Biochemist: Which surface does this 77-residue minibinder cover? The target is a sulfite reductase from Alphaproteobacteria, or possibly one domain of it.

The target sequence is: MAKAFVTQIVSANDLMEGDVVYLTTAKTWSRDIDVASIADTPEQAETLLAIGEAQQEIIVGAYLIEIERLENGDLKPLHFREKYRLHGPSFDYLAQPIIPSNTSSGV

The starting binder is: SSELLESLKKLFKMIKAQLKRILKNIDKLLERLEENEGKEGAEEIEKEIYDAYVEYRKIQRELRKVKREIMEAEAQQ

Structure prediction before any mutation:
């Protein structure tokens, strides 16, 4: 029990939009963590990371994150930083707070 | 001109490297925040994270500008 491999997926930021994305089994990127390609061994994790790192035109900062697999099949990040990354001040703040419906300059 | 296009592509690559460095800095700040969660100093760390994301967005706007210039230069070849 002291040394079990923790299940991992590859995360990055979309290069042009900046949002958090996850590598899928189709070698594409999704904002939905539940469709992420799963590594259950170090060898699988290394392979997935290499796939993500090769896509420099689409993403930036590919890396492995540890997840827990829930009974219903959903995935949850294990670590505080991944939760904060999704809901950190810069991305949630930019997505929501201040663009009135009647102005296009509200970028 | 192909010299302009090559220079723009090099700049694009350098800006991507800058974004990656900012993300690594944010990662370190998040580790510090986790260690200080609920403590009085956490608010200062959160401000540093906010400022880093503001810088990230500024650099991302430069990336989009350079991408647009590359596309315009390619269309004129």
């Amino acid at each position: 029990m002291a040394k079990a491999f923790v299940t991992q997926i590859v995360s990055a930021n979309d290069l042009m939009e900046g949002d958090v994305v996850y590598l899928t089994t189709a070698k594409t990127w999704s904002r939905d963590i539940d469709v992420a390609s799963i590594a259950d061994t170090p060898e699988q994790a290394e392979t997935l990371l290499a796939i993500g790192e090769a896509q420099q035109e689409i993403i930036v900062g590919a890396y492995l994150i540890e997840i827990e697999r829930l009974e219903n099949g959903d995935l949850k990040p294990l670590h505080f930083r991944e939760k904060y990354r999704l809901h950190g001040p810069s991305f949630d703040y930019l997505a929501q707070p201040i663009i009135p419906s009647n102005t296009s300059s509200g970028v | 001109s192909s010299e302009l296009l090559e220079s723009l592509k090099k700049l694009f690559k350098m800006i991507k490297a800058q974004l990656k460095r900012i993300l690594k800095n944010i990662d370190k700040l998040l580790e510090r925040l986790e260690e200080n969660e609920g403590k009085e100093g956490a608010e200062e760390i959160e401000k540093e994270i906010y400022d880093a994301y503001v810088e990230y967005r500024k650099i991302q706007r430069e990336l989009r500008k350079v991408k647009r210039e590359i596309m315009e230069a390619e269309a004129q070849q």

Structural biologist: Its two helices cover a surface running from target loop residues L15, M16 and V60 to a helical region around F80, R81 and Y84. The structures are computed, and every effect I describe rests on a model's assessment of the interface, with nothing measured.

Biochemist: With that binder as the baseline, how is binding affected by E37V?

Structural biologist: It isn't, really, in the prediction. Binder E37 sits in a loop and only grazes target F80. Valine rests against that ring, but the added contact brings no clear benefit, so the baseline stays.

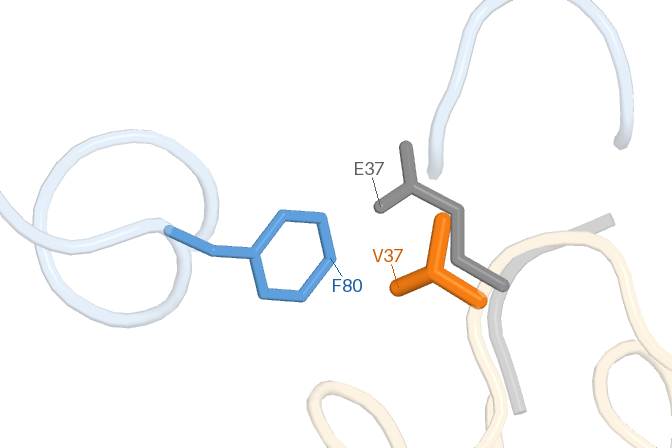
E37V beside target F80, with the old side chain gray, the new one orange and target residues blue. Only one of the repeated predictions is pictured each time, with dashes for its possible hydrogen bonds; a bond that most other predictions lack is treated as absent in the text.

Biochemist: Which direction does binding move with K20L?

Structural biologist: Nowhere; predicted binding stays flat. Both side chains lie against target V60 from the first helix, so lysine's hydrocarbon stem may already do what leucine offers. Binder K16 gains contacts with target Q56, I59 and V60, but the change isn't kept.

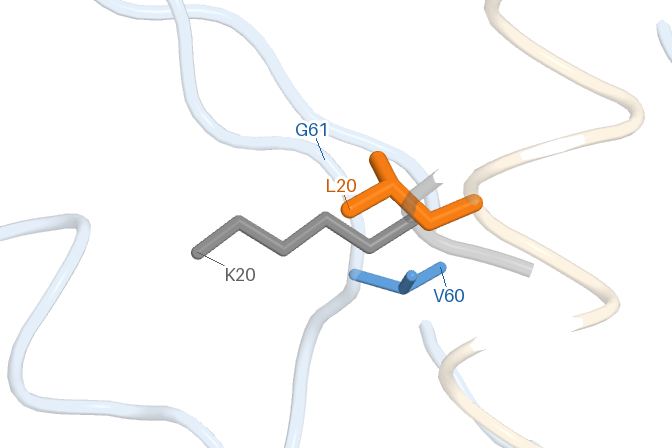
K20L with target V60 and G61.

Biochemist: Is complex formation favoured or disfavoured by D27R?

Structural biologist: Strongly favoured, the model predicts, and this mutant becomes the baseline. On the first helix, aspartate forms a salt bridge with target R81, whereas arginine lies against target Y63. Binder E34 takes over the bridge to R81, binder L30 moves from target R81 to R85, and binder F12 loosens from target L15. The gain may come from reaching an aromatic surface while R81 still finds an acidic partner.

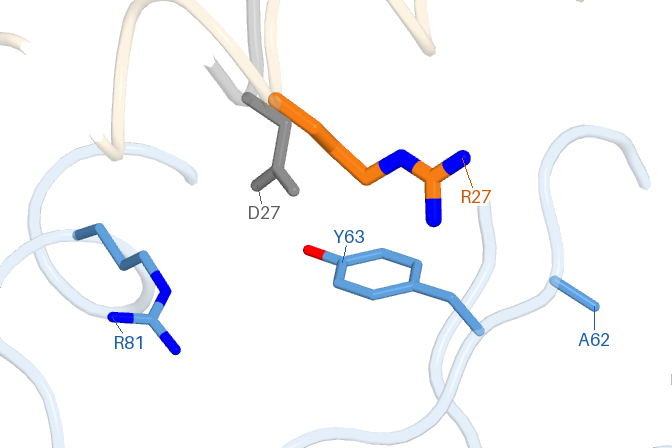
D27R with target A62, Y63 and R81.

Biochemist: How does F12Y affect binding?

Structural biologist: Hardly at all, as modelled, so phenylalanine stays. It only brushes target L15 from the first helix, while tyrosine settles against target M16. Binder Y50 gains contact with target L94 and binder Y56 loses target G18, so the exchanges may cancel.

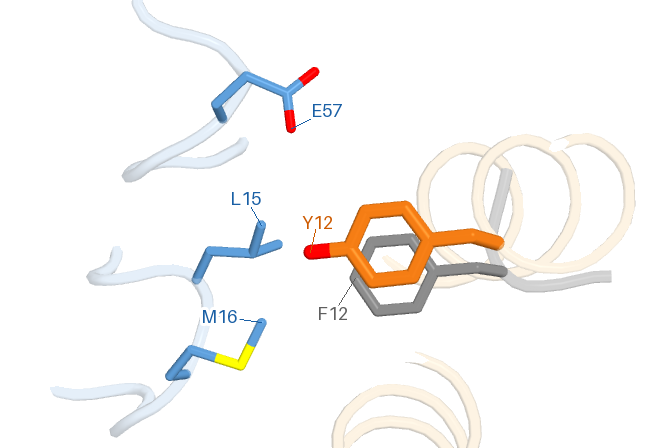
F12Y with target L15, M16 and E57.

Biochemist: Which way does binding go with R61N?

Structural biologist: It is predicted to stay level, and the baseline holds. Neither arginine nor asparagine at this second-helix position keeps a lasting contact with the target, which may be why the charge is dispensable.

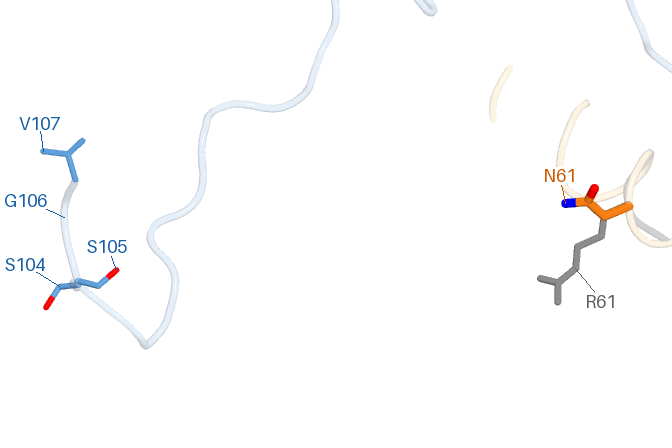
R61N with target S104, S105, G106 and V107.

Biochemist: Does L23I favour or disfavour the complex?

Structural biologist: Neither, by the prediction, so leucine remains. It touches target N13 and V60 from the first helix, and isoleucine, which branches nearer the backbone, keeps only V60. The binder also shifts: its L33 and E34 stop packing against target F80, and its Y56 leaves target G18, while E34 gains a hydrogen bond to the F80 backbone.

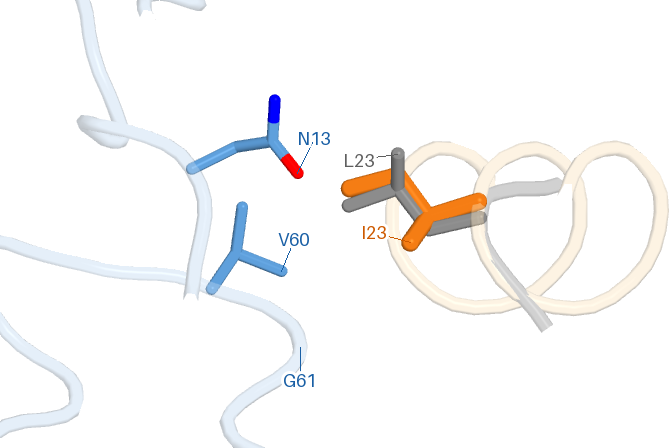
L23I with target N13, V60 and G61.

Biochemist: What does K67R do to binding?

Structural biologist: Little is expected to happen, and lysine stays. Both residues lean on target M16 from the second helix. Each has a long hydrocarbon stem, which is probably what methionine needs here.

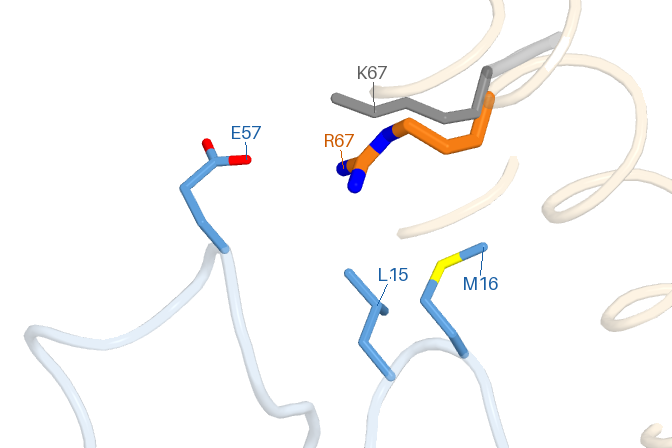
K67R with target L15, M16 and E57.

Biochemist: In which direction does L23W move binding?

Structural biologist: Downward, in the prediction, so it is dropped. Tryptophan touches target N13 and V60 just as leucine does, so the contacts alone don't explain the loss. Since isoleucine is tolerated, the large ring may simply fit the space poorly.

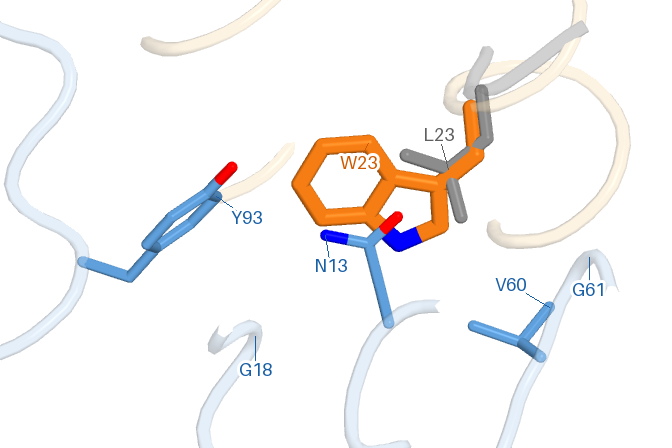
L23W with target N13, G18, V60, G61 and Y93.

Biochemist: Is complex formation helped or hindered by R61S?

Structural biologist: Neither; modelled formation is unaffected, and the baseline stands. The small, polar serine has no stable partner on the target, and neither does the arginine it replaces.

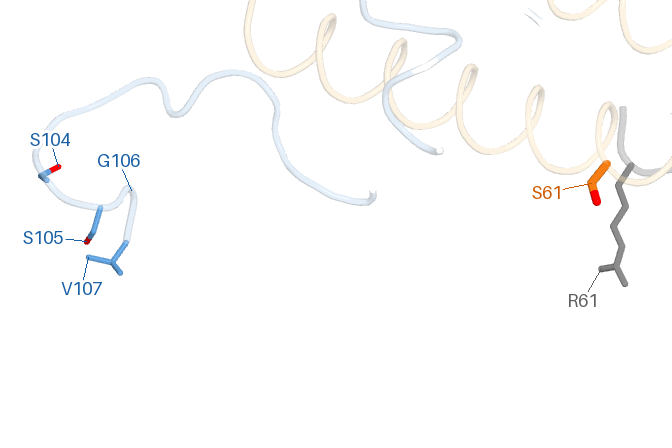
R61S with target residues S104 to V107.

Biochemist: How is binding affected by G41A?

Structural biologist: Negatively, according to the model, so glycine stays. Neither residue makes a persistent target contact from this binder loop, so the interface offers no explanation. Glycine allows backbone angles that alanine disfavours, and the turn between the helices may need them.

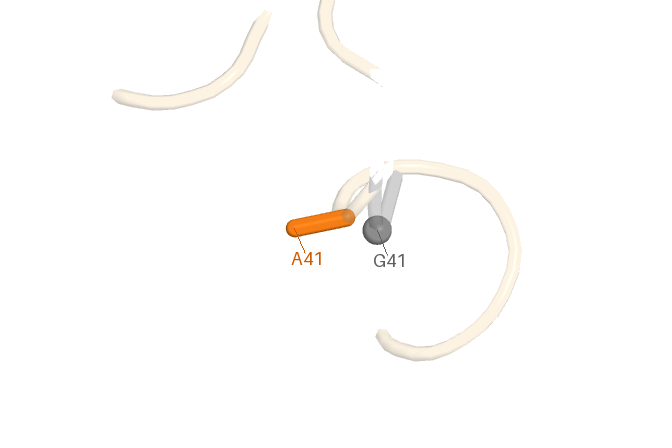
G41A in the binder, with no target residue near enough to draw.

Biochemist: Where does binding go with R61G?

Structural biologist: Nowhere, as computed, and the change is set aside. Position 61 again lacks a steady contact. Binder E34 gains a hydrogen bond to the backbone of target F80, while binder L33 loses touch with that residue. Glycine often destabilises helices, but no penalty shows at this interface.

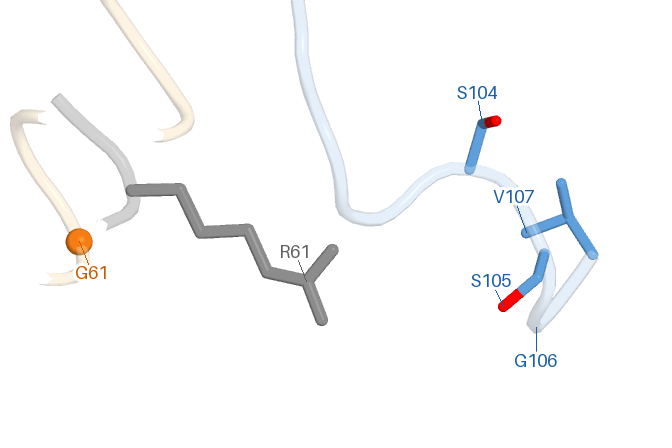
R61G with target residues S104 to V107.

Biochemist: Is the complex favoured or disfavoured by L33M?

Structural biologist: Neither, in the model, so the baseline is unchanged. Methionine covers target F80 and Y84 from the first helix just as leucine does, though binder E34 slips off F80. Either hydrophobic side chain seems to suit this aromatic pair.

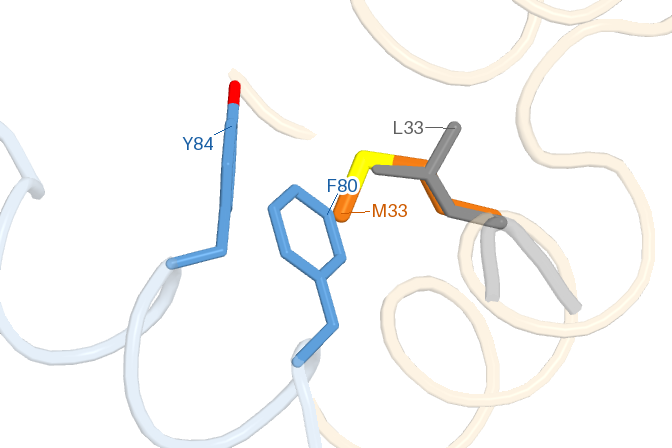
L33M with target F80 and Y84.

Biochemist: How does binding respond to K16R?

Structural biologist: Positively, the prediction says, and the change joins D27R in the baseline. Lysine on the first helix rests against target L15. Arginine lies along target Q56 and V60 and hydrogen bonds to the backbones of Q56 and I59. Its broad guanidinium group can donate to several carbonyls at once, which plausibly anchors this target loop. Binder F12 also regains target L15, and binder E34 bonds to the backbone of target F80, while binder Y56 leaves target G18.

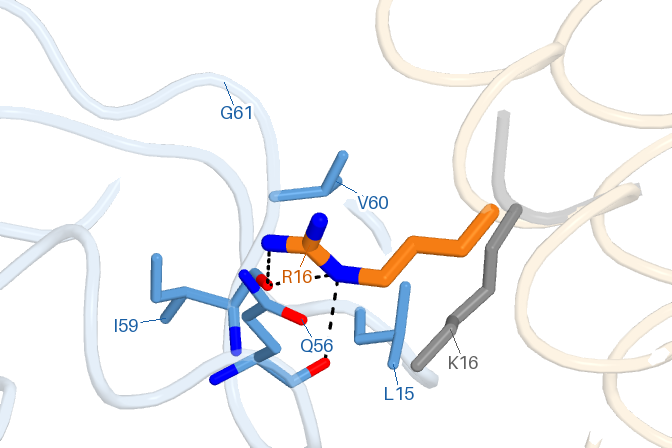
K16R with target L15, Q56, I59, V60 and G61.

Biochemist: Which direction does binding take with R64Y?

Structural biologist: Predicted binding stays flat, so arginine is retained. From the second helix it touches target M16, hydrogen bonds to its backbone and forms a salt bridge with target E17. Tyrosine trades all that for target I98 and I99, while binder E46, Y53 and V54 pick up target Y84, S90 and Y93, respectively. The new packing may offset the lost polar bonds.

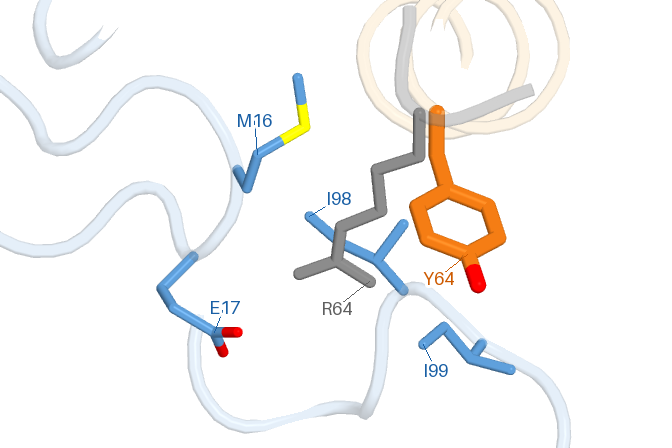
R64Y with target M16, E17, I98 and I99.

Biochemist: Does E34S favour or disfavour complex formation?

Structural biologist: It is predicted to disfavour it, so glutamate stays. From the first helix, E34 lies against target F80 and R81, bonding to the backbone of the former and pairing with the charge of the latter. Short, neutral serine keeps only the packing against F80. Binder E31 bridges to R81 instead, and binder Y53 meets target F91, but these apparently don't compensate.

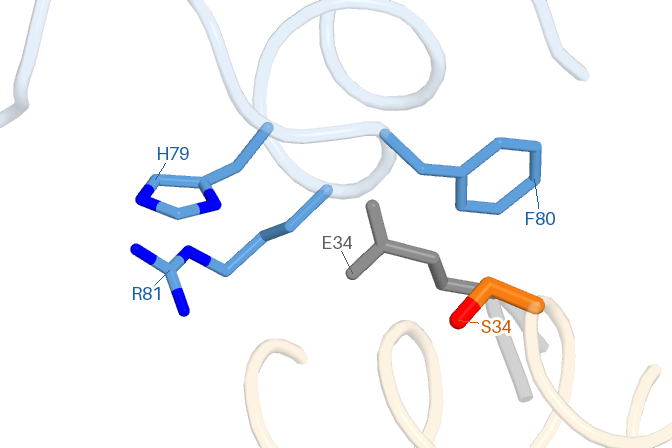
E34S with target H79, F80 and R81.

Biochemist: How is binding affected by R16N?

Structural biologist: Very negatively, in the prediction, and the baseline keeps arginine. Asparagine preserves the hydrogen bond to the backbone of target Q56, but loses the one to I59 and the packing against Q56 and V60. It is probably too short to span that loop.

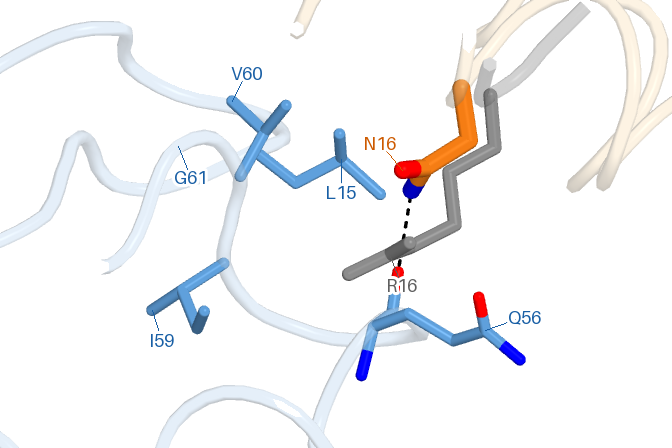
R16N with target L15, Q56, I59, V60 and G61.

Biochemist: Which way does Y50K move binding?

Structural biologist: Neither way, as modelled, so it isn't carried forward. Tyrosine on the second helix touches target F91 and L94. Lysine meets target Y93 instead, as does binder R57, suggesting that this region accepts alternative packing.

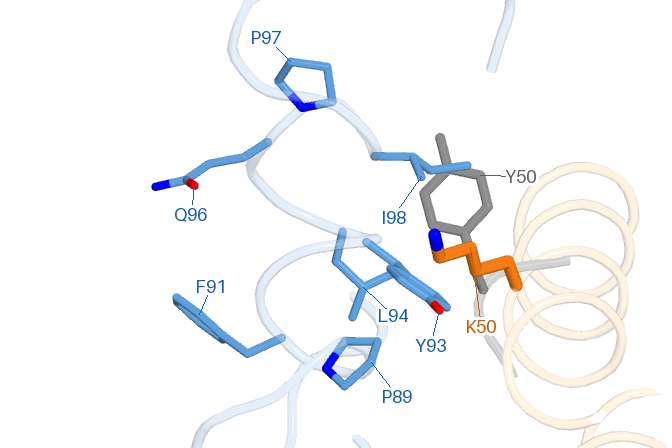
Y50K with nearby target residues including F91, Y93 and L94.

Biochemist: Is complex formation favoured or disfavoured by E31Y?

Structural biologist: Favoured, by the prediction, making this mutant the baseline. Glutamate on the first helix scarcely reaches target R81, whereas tyrosine lies against it and hydrogen bonds to it. Binder E46 also gains target Y84. With binder E34 already supplying a counter-charge, R81 may profit more from an aromatic neighbour than from another acid.

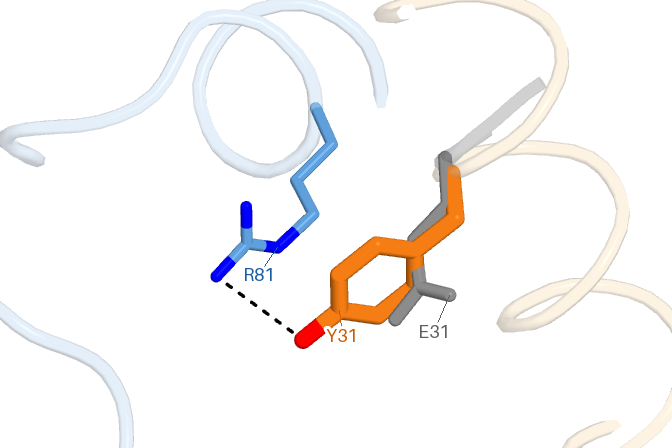
E31Y with target R81.

Biochemist: Which design comes out best overall?

Structural biologist: The one combining K16R, D27R and E31Y. It is predicted to bind far better than the starting binder, and its interface is modelled with confidence.

Its sequence is: SSELLESLKKLFKMIRAQLKRILKNIRKLLYRLEENEGKEGAEEIEKEIYDAYVEYRKIQRELRKVKREIMEAEAQQ

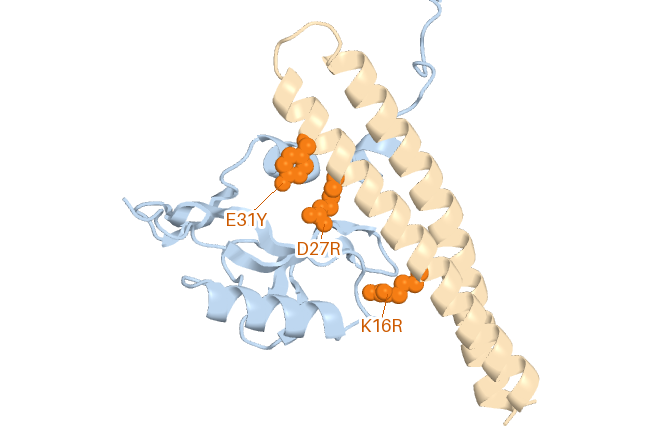
The final complex, with the target pale blue, the binder pale orange and the side chains changed by K16R, D27R and E31Y as orange spheres.

Biochemist: So what does this target want from a binder?

Structural biologist: The predictions favour arginine at binder position 16 to bond with the target backbone at Q56 and I59, and arginine at 27 to reach target Y63. Around target R81, they favour tyrosine at 31 together with glutamate at 34. Hydrophobic side chains fill out the interface: binder F12 and L63 on target L15 and M16, a medium-sized one at 23 on target V60, and leucine or methionine at 33 on target F80 and Y84.

Binder positions 20, 37, 50, 61, 64 and 67 tolerate the changes tried, without clear gain. The predictions argue against a short side chain at 16 or 34, a bulky ring at 23, and alanine in place of the loop glycine at 41.